A phenylalanine on a helix of gammaproteobacterial peptide deformylase marked this binding site, with a leucine-rich patch and several glutamates nearby. The binder was an 88-residue, three-helix minibinder.

Target sequence: MLLNPHITTTSEEMVCGTEGCLSIPDYYADVERYSAITVSALDRESRSIQLEADGFLAIALQHEIDHLNGVLFIDHLSPLKRNIALRKAKRIKRAQYQDWVR

Starting binder: SSESDRSEDEAEFLLLLLRLIFERKSKEYERALRRARKLKGEEAERYARRFRRVRNAFRAFLAAFREDPNSERAERALEAFLKALILS

Every structure and verdict here came from computed predictions, with no affinity measured.

The first variant put phenylalanine in place of binder Leu20, which grazed target Leu2 and Leu68 from helix 1. Introducing it raised predicted affinity, and it became the running best. The ring lay against target Pro5 and Leu68 and may have fitted that nonpolar edge better, although contacts also shifted elsewhere.

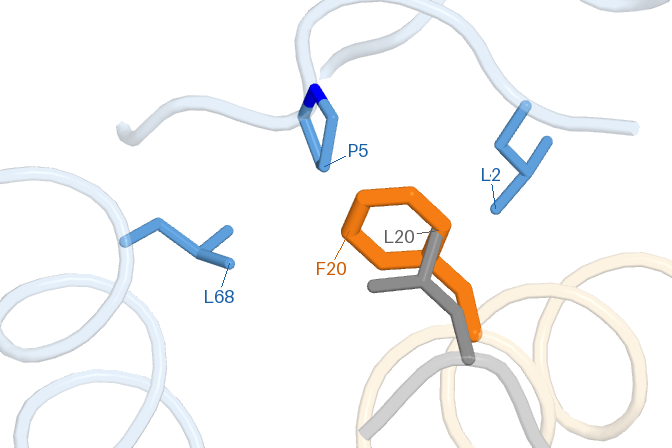
Phenylalanine (orange) in place of binder Leu20 (gray), with target Leu2, Pro5 and Leu68 in blue. Only one of the repeated predictions is pictured each time, with dashes for its possible hydrogen bonds; the text follows the consensus of the predictions, so the two can differ.

Next came lysine in place of Arg50, tyrosine in place of Leu85 and phenylalanine in place of Leu87. The helix 2 arginine had hydrogen-bonded to the target's Cys21 backbone, while the helix 3 leucines met target Glu64, Glu19 and Tyr28. Predicted affinity fell sharply relative to the running best. Lys50 and Phe87 made little contact, Tyr85 hydrogen-bonded to target Glu64, and binder Lys25 lost its salt bridge to that glutamate. The rings may have crowded the site, but no substitution was isolated.

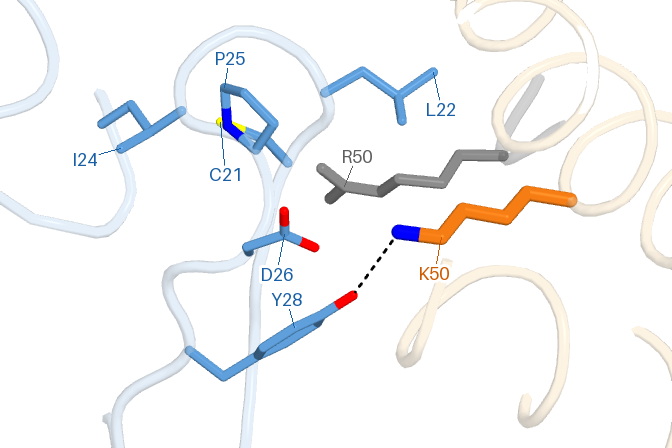
Lysine in place of Arg50, with target Cys21, Leu22, Pro25 and Asp26.

The third variant had arginine in place of Glu28, alanine in place of Leu39 and serine in place of Leu82. Glu28 had touched target His67 near the like-charged Glu64, loop residue Leu39 had no steady partner, and Leu82 had covered target Phe56, Leu57 and Ala60. Modelled affinity improved, and all three were carried forward. Arg28 reached target Trp100 and Arg102, while Ser82 kept only Phe56. Relief of charge repulsion was plausible, though the credit belonged to the set.

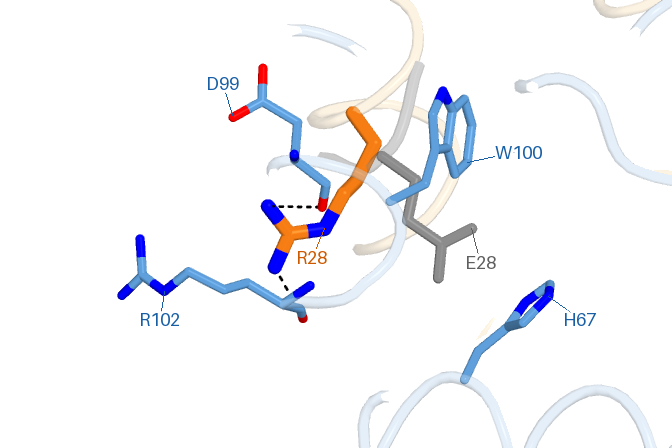
Arginine in place of Glu28, with target His67, Trp100 and Arg102.

Helix 1 then received asparagine in place of Arg28, leucine in place of Ala32 and lysine in place of Arg35. The originals had engaged target Gln96, Asp99, Trp100 and Arg102. The prediction was essentially unchanged binding, so the running best stayed. Leu32 found target Leu22, while both arginines' contacts disappeared, including a salt bridge to Asp99. Those were apparently dispensable or compensated.

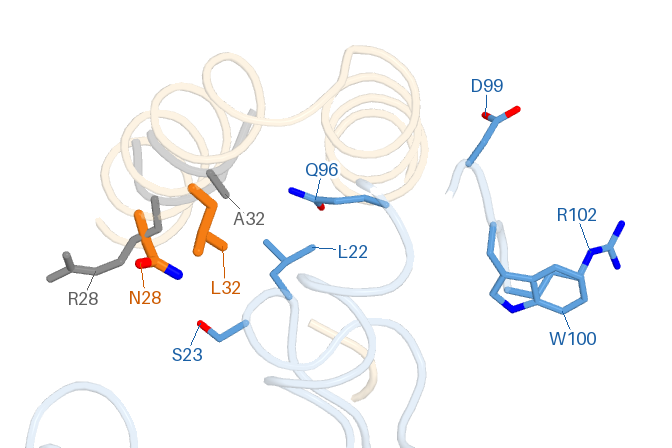
Asparagine in place of Arg28 and leucine in place of Ala32, with target Leu22, Gln96 and Trp100.

Another variant combined threonine in place of Ser1, leucine in place of Arg28 and lysine in place of Arg50. On the target, Ser1 had brushed Asp54, Arg28 had met Trp100 and Arg102, and Arg50 had hydrogen-bonded to the Cys21 and Pro25 backbones. The combination was predicted to leave binding about the same and was not kept. Of the three, only Lys50 held a steady contact, with target Leu22, suggesting those hydrogen bonds were not essential.

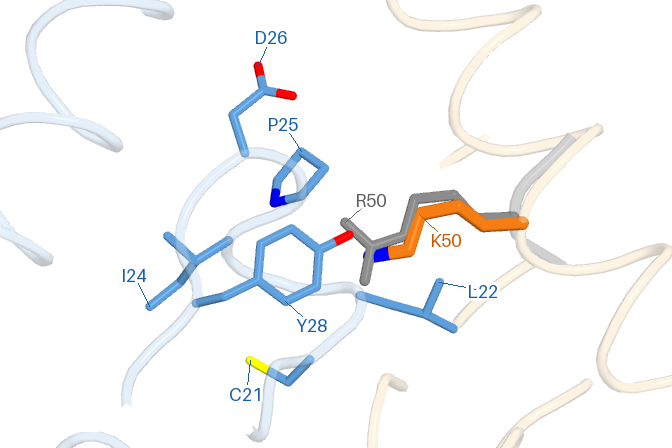
Lysine in place of Arg50, with target Cys21, Leu22 and Pro25.

Glutamine in place of Glu79 altered a helix 3 residue resting on target Phe56. Introducing it kept predicted affinity level, without displacing the running best. Glutamine made the same contact, which probably did not depend on charge.

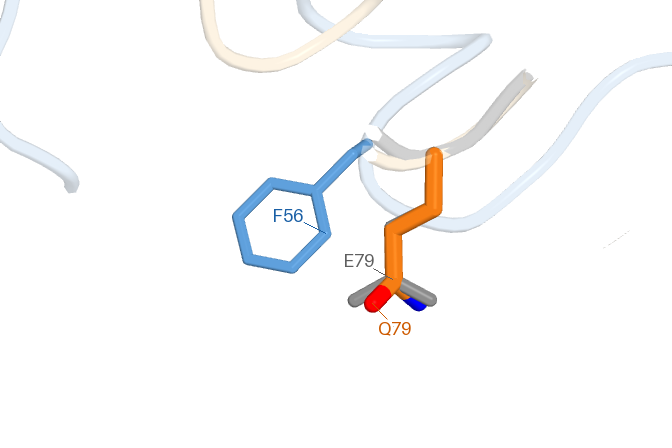
Glutamine in place of Glu79, with target Phe56.

Methionine in place of Lys25, histidine in place of Arg35 and valine in place of Arg50 came together. The first two originals had formed salt bridges with target Glu64 and Asp99, and the third had bonded to the target's loop backbone. Computed affinity stayed level, and the set was dropped. Both bridges went, but binder Arg28 now paired with target Glu64, perhaps standing in for the lysine. Val50 still touched target Leu22.

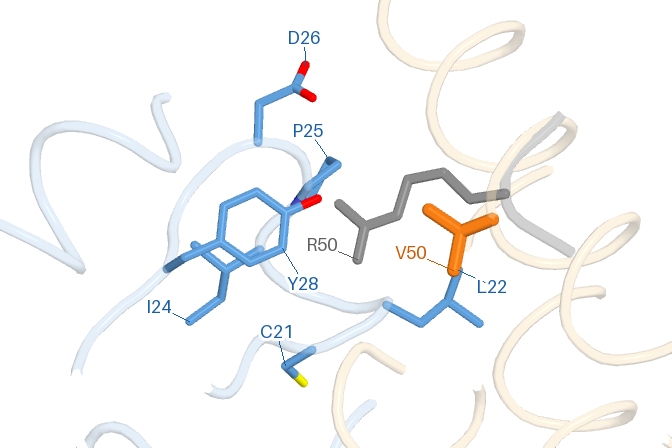
Valine in place of Arg50, with target Cys21, Leu22 and Pro25.

Glutamine was then tried in place of Ala32, whose backbone had hydrogen-bonded to target Gln96. Predicted affinity was retained, as was the running best. The longer side chain reached target Ser23 and Trp100 while binder Arg35 left Gln96, possibly an even trade.

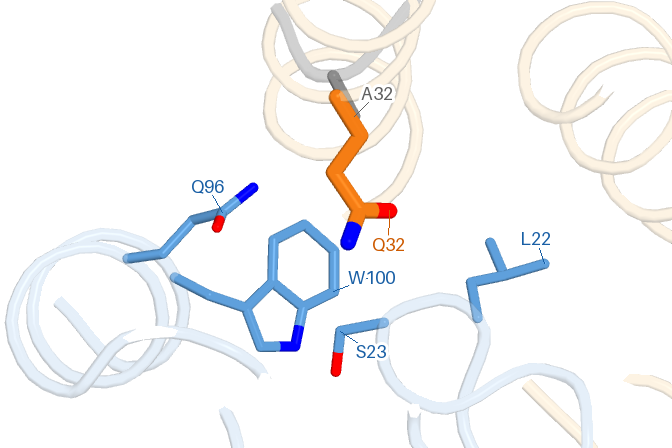
Glutamine in place of Ala32, with target Ser23, Gln96 and Trp100.

Methionine in place of Leu14 changed a helix 1 contact with target Leu51 and Leu57. Binding was expected to be much the same, and leucine stayed. Methionine held only Leu51, but presumably supplied enough nonpolar surface.

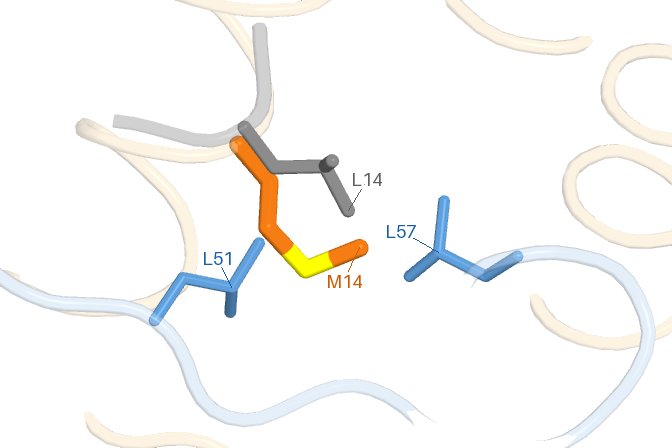
Methionine in place of Leu14, with target Leu51 and Leu57.

Next door, alanine went in place of Phe13, which had spanned target Leu2, Val39, Ala41 and Ile49 through Leu51. This was predicted to leave binding unchanged and was not adopted. Alanine scarcely reached the target, but binder Leu17, Leu18 and Phe20 picked up target Val39, Leu57 and Leu2, respectively. Neighbouring hydrophobic residues may have covered for the missing ring.

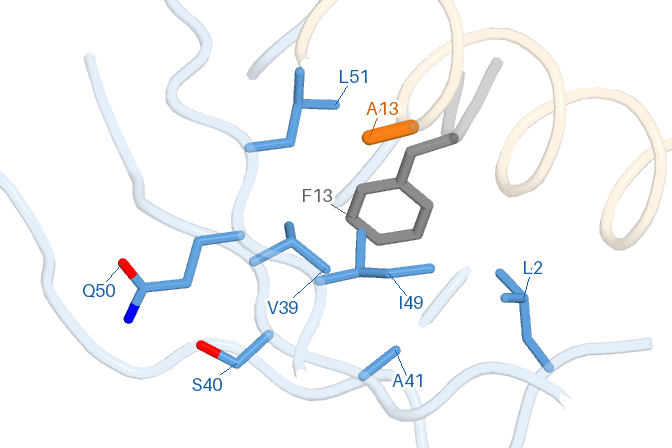
Alanine in place of Phe13, with target Leu2, Val39, Ile49 and Leu51.

The next set was isoleucine in place of Leu16, tyrosine in place of Leu18 and histidine in place of Arg46. On the target, Leu16 had touched Leu2, Leu18 had skimmed Leu61, and Arg46 had met Pro25 and paired with Asp26. Introducing them kept modelled affinity level, and none was carried forward. Ile16 kept its partner, Tyr18 settled against target Leu57 and Leu61, and His46 lacked the salt bridge, so gains and losses may have cancelled.

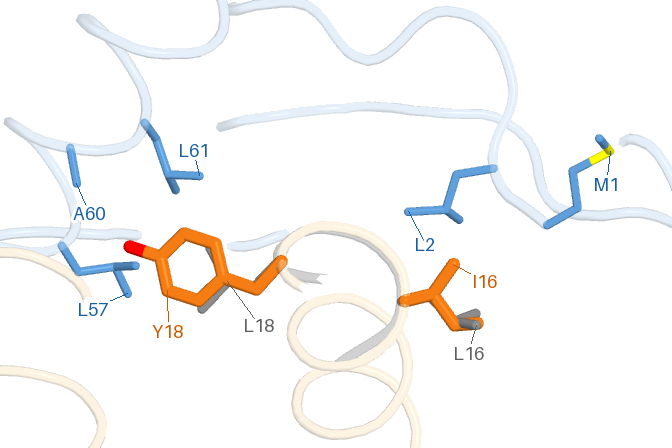
Isoleucine in place of Leu16 and tyrosine in place of Leu18, with target Leu2, Leu57 and Leu61.

Then came glutamate in place of both Arg46 and Leu85, with tyrosine in place of Leu87. Their target partners had been Pro25 and Asp26 for Arg46, Ala60, His63 and Glu64 for Leu85, and Glu19 and Tyr28 for Leu87. Predicted affinity fell, leaving the running best standing. The new glutamates sat near target Asp26 and Glu64, and Tyr87 moved to target Thr18. Repulsion between acids likely contributed, though each substitution's share was unknown.

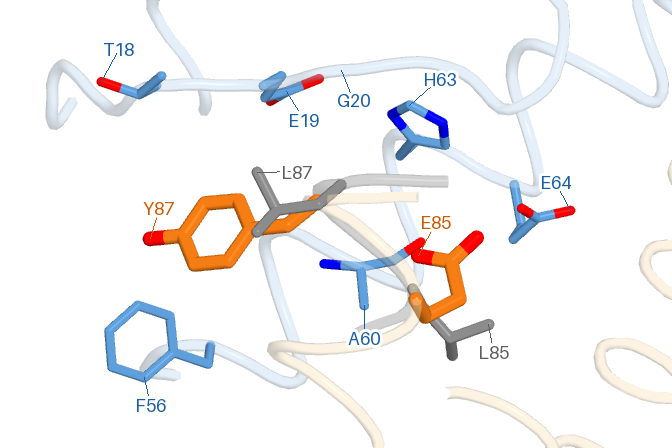
Tyrosine in place of Leu87 and glutamate in place of Leu85, with target Thr18, Glu19 and Glu64.

Alanine alone in place of Leu87 shortened the side chain lying on target Glu19 and Tyr28. Computed affinity was retained, with no change of running best. Alanine only brushed target Gly20, Cys21 and Tyr28, so bulk here seemed optional.

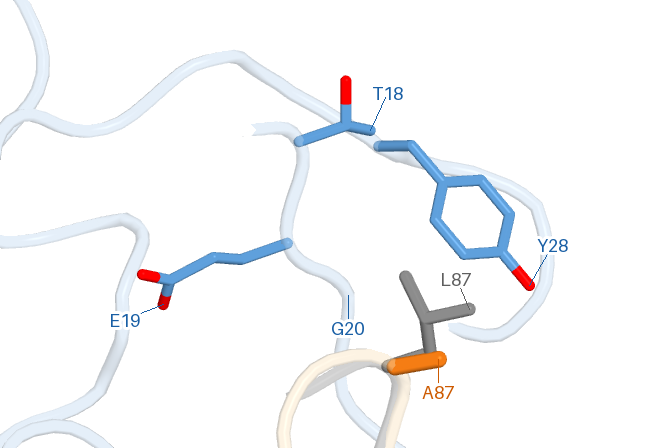
Alanine in place of Leu87, with target Glu19, Gly20 and Tyr28.

A further variant carried phenylalanine in place of Leu16, glutamine in place of Arg50 and isoleucine in place of Ser88. Leu16 had touched target Leu2, Arg50 had held target Cys21, Leu22 and Pro25, and terminal Ser88 had shared a backbone hydrogen bond with Leu22. The prediction was far weaker binding, and the set was discarded. The binder could not be placed reliably, so contacts could not explain the result.

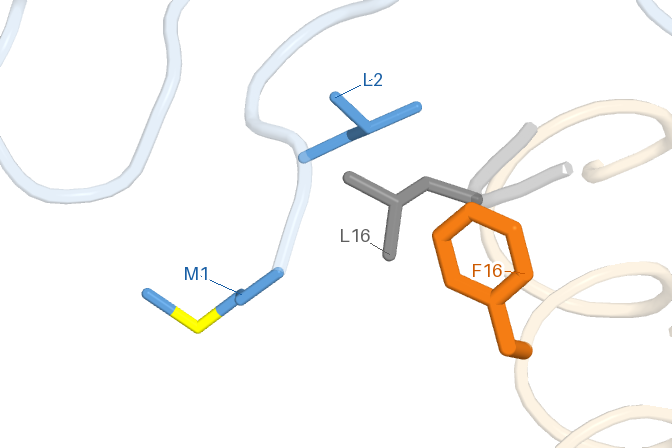
Phenylalanine in place of Leu16, overlaid on the earlier design's pose, with target Met1 and Leu2.

Asparagine in place of Phe13 put a polar group where the ring had covered the target patch around Val39 and Ile49. It was predicted to leave binding about the same, and phenylalanine stayed. Asn13 touched target Ile49 and hydrogen-bonded to the Gln50 backbone. Binder Leu17, Leu18 and Phe20 again gained contacts, consistent with compensation.

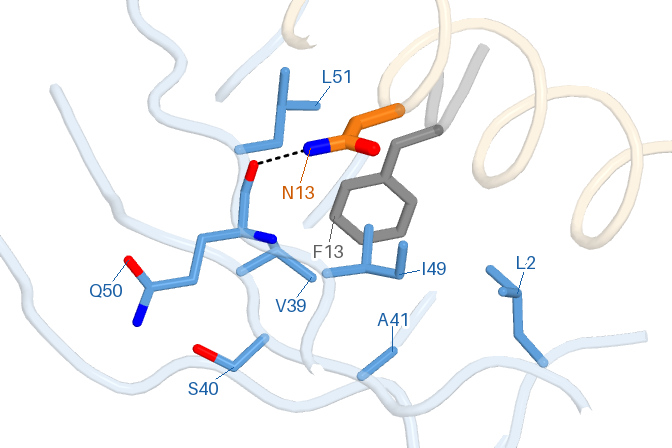
Asparagine in place of Phe13, with target Val39, Ile49 and Gln50.

Asparagine also went in place of Phe20, which by now rested on target Leu68 alone. Introducing it kept predicted affinity level, and it was not adopted. Asn20 had no steady partner, suggesting that the ring, despite its earlier benefit, was unnecessary in this background. The contacts did not show why.

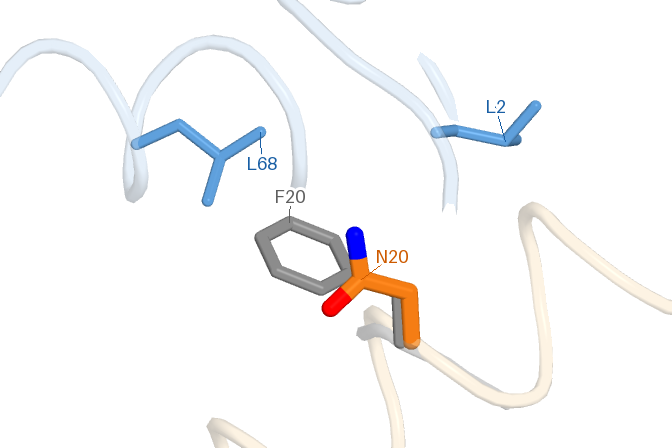
Asparagine in place of Phe20, with target Leu2 and Leu68.

Tyrosine in place of Glu10 came with phenylalanine in place of Glu79 and methionine in place of Leu87. On the target, Glu10 had grazed Gln50 and Leu51, Glu79 had met Phe56, and Leu87 had met Glu19 and Tyr28. Modelled affinity stayed level, so the running best remained. Tyr10 lay on target Leu51 and hydrogen-bonded to the Glu52 backbone, Phe79 kept its partner, and Met87 added target Thr18. These extra contacts apparently offered little.

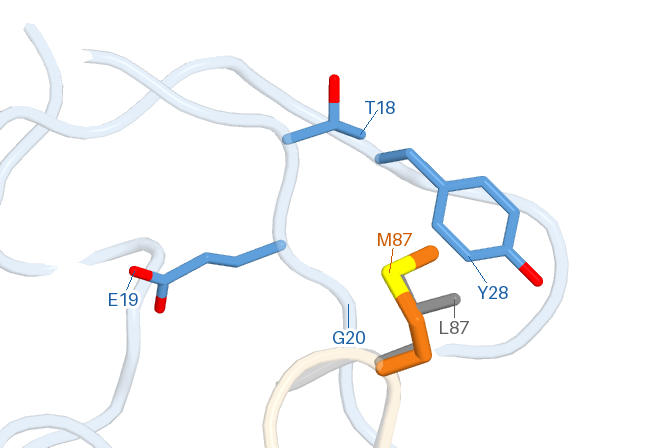
Methionine in place of Leu87, with target Thr18, Glu19 and Tyr28.

Serine in place of Glu10 removed a charge lightly touching target Gln50 and Leu51. Predicted affinity was retained, and glutamate stayed. Serine merely skimmed Leu51, as would fit a peripheral position.

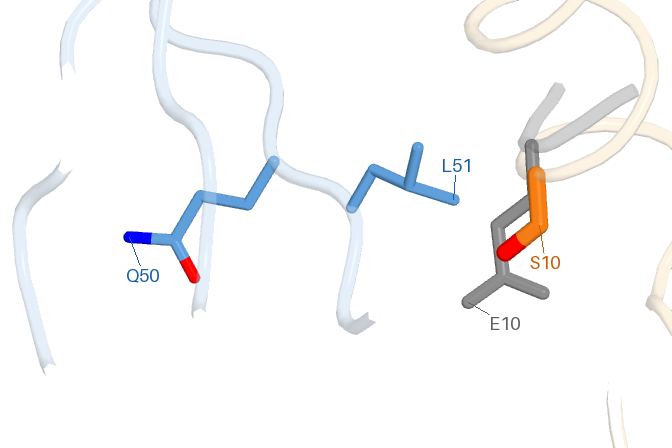
Serine in place of Glu10, with target Gln50 and Leu51.

The best design overall was the third variant, carrying Phe20, Arg28, Ala39 and Ser82. It was predicted to bind far better than the start, with a confidently modelled interface.

Final binder: SSESDRSEDEAEFLLLLLRFIFERKSKRYERALRRARKAKGEEAERYARRFRRVRNAFRAFLAAFREDPNSERAERALEAFSKALILS

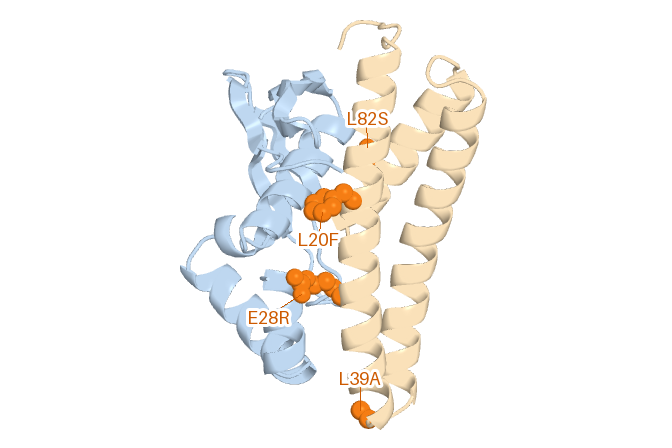
The final complex, with the target pale blue, the binder pale orange and side chains that differ from the start as orange spheres.

The predictions favored a broadly hydrophobic face on binder helix 1, with positions 13, 14, 16, 17 and 20 sharing the target's leucine-rich patch. Either ring, at 13 or 20, could be replaced individually. On helix 3, the best design used aliphatic Leu85 near target Ala60 and Glu64, and Ile86 and a small Ser82 against target Phe56. The backbones of binder Ile86 and Ser88 hydrogen-bonded to target Gly20 and Leu22.

Around the target's acidic residues, the predictions accepted basic or neutral side chains at binder positions 25, 28, 35, 46 and 50. They argued against acids facing target Asp26 or Glu64, and against replacing binder Leu85 while making position 87 aromatic. Changing binder positions 16, 50 and 88 together also fared badly. All of those cautions came from combined substitutions, so none could be pinned on a single residue.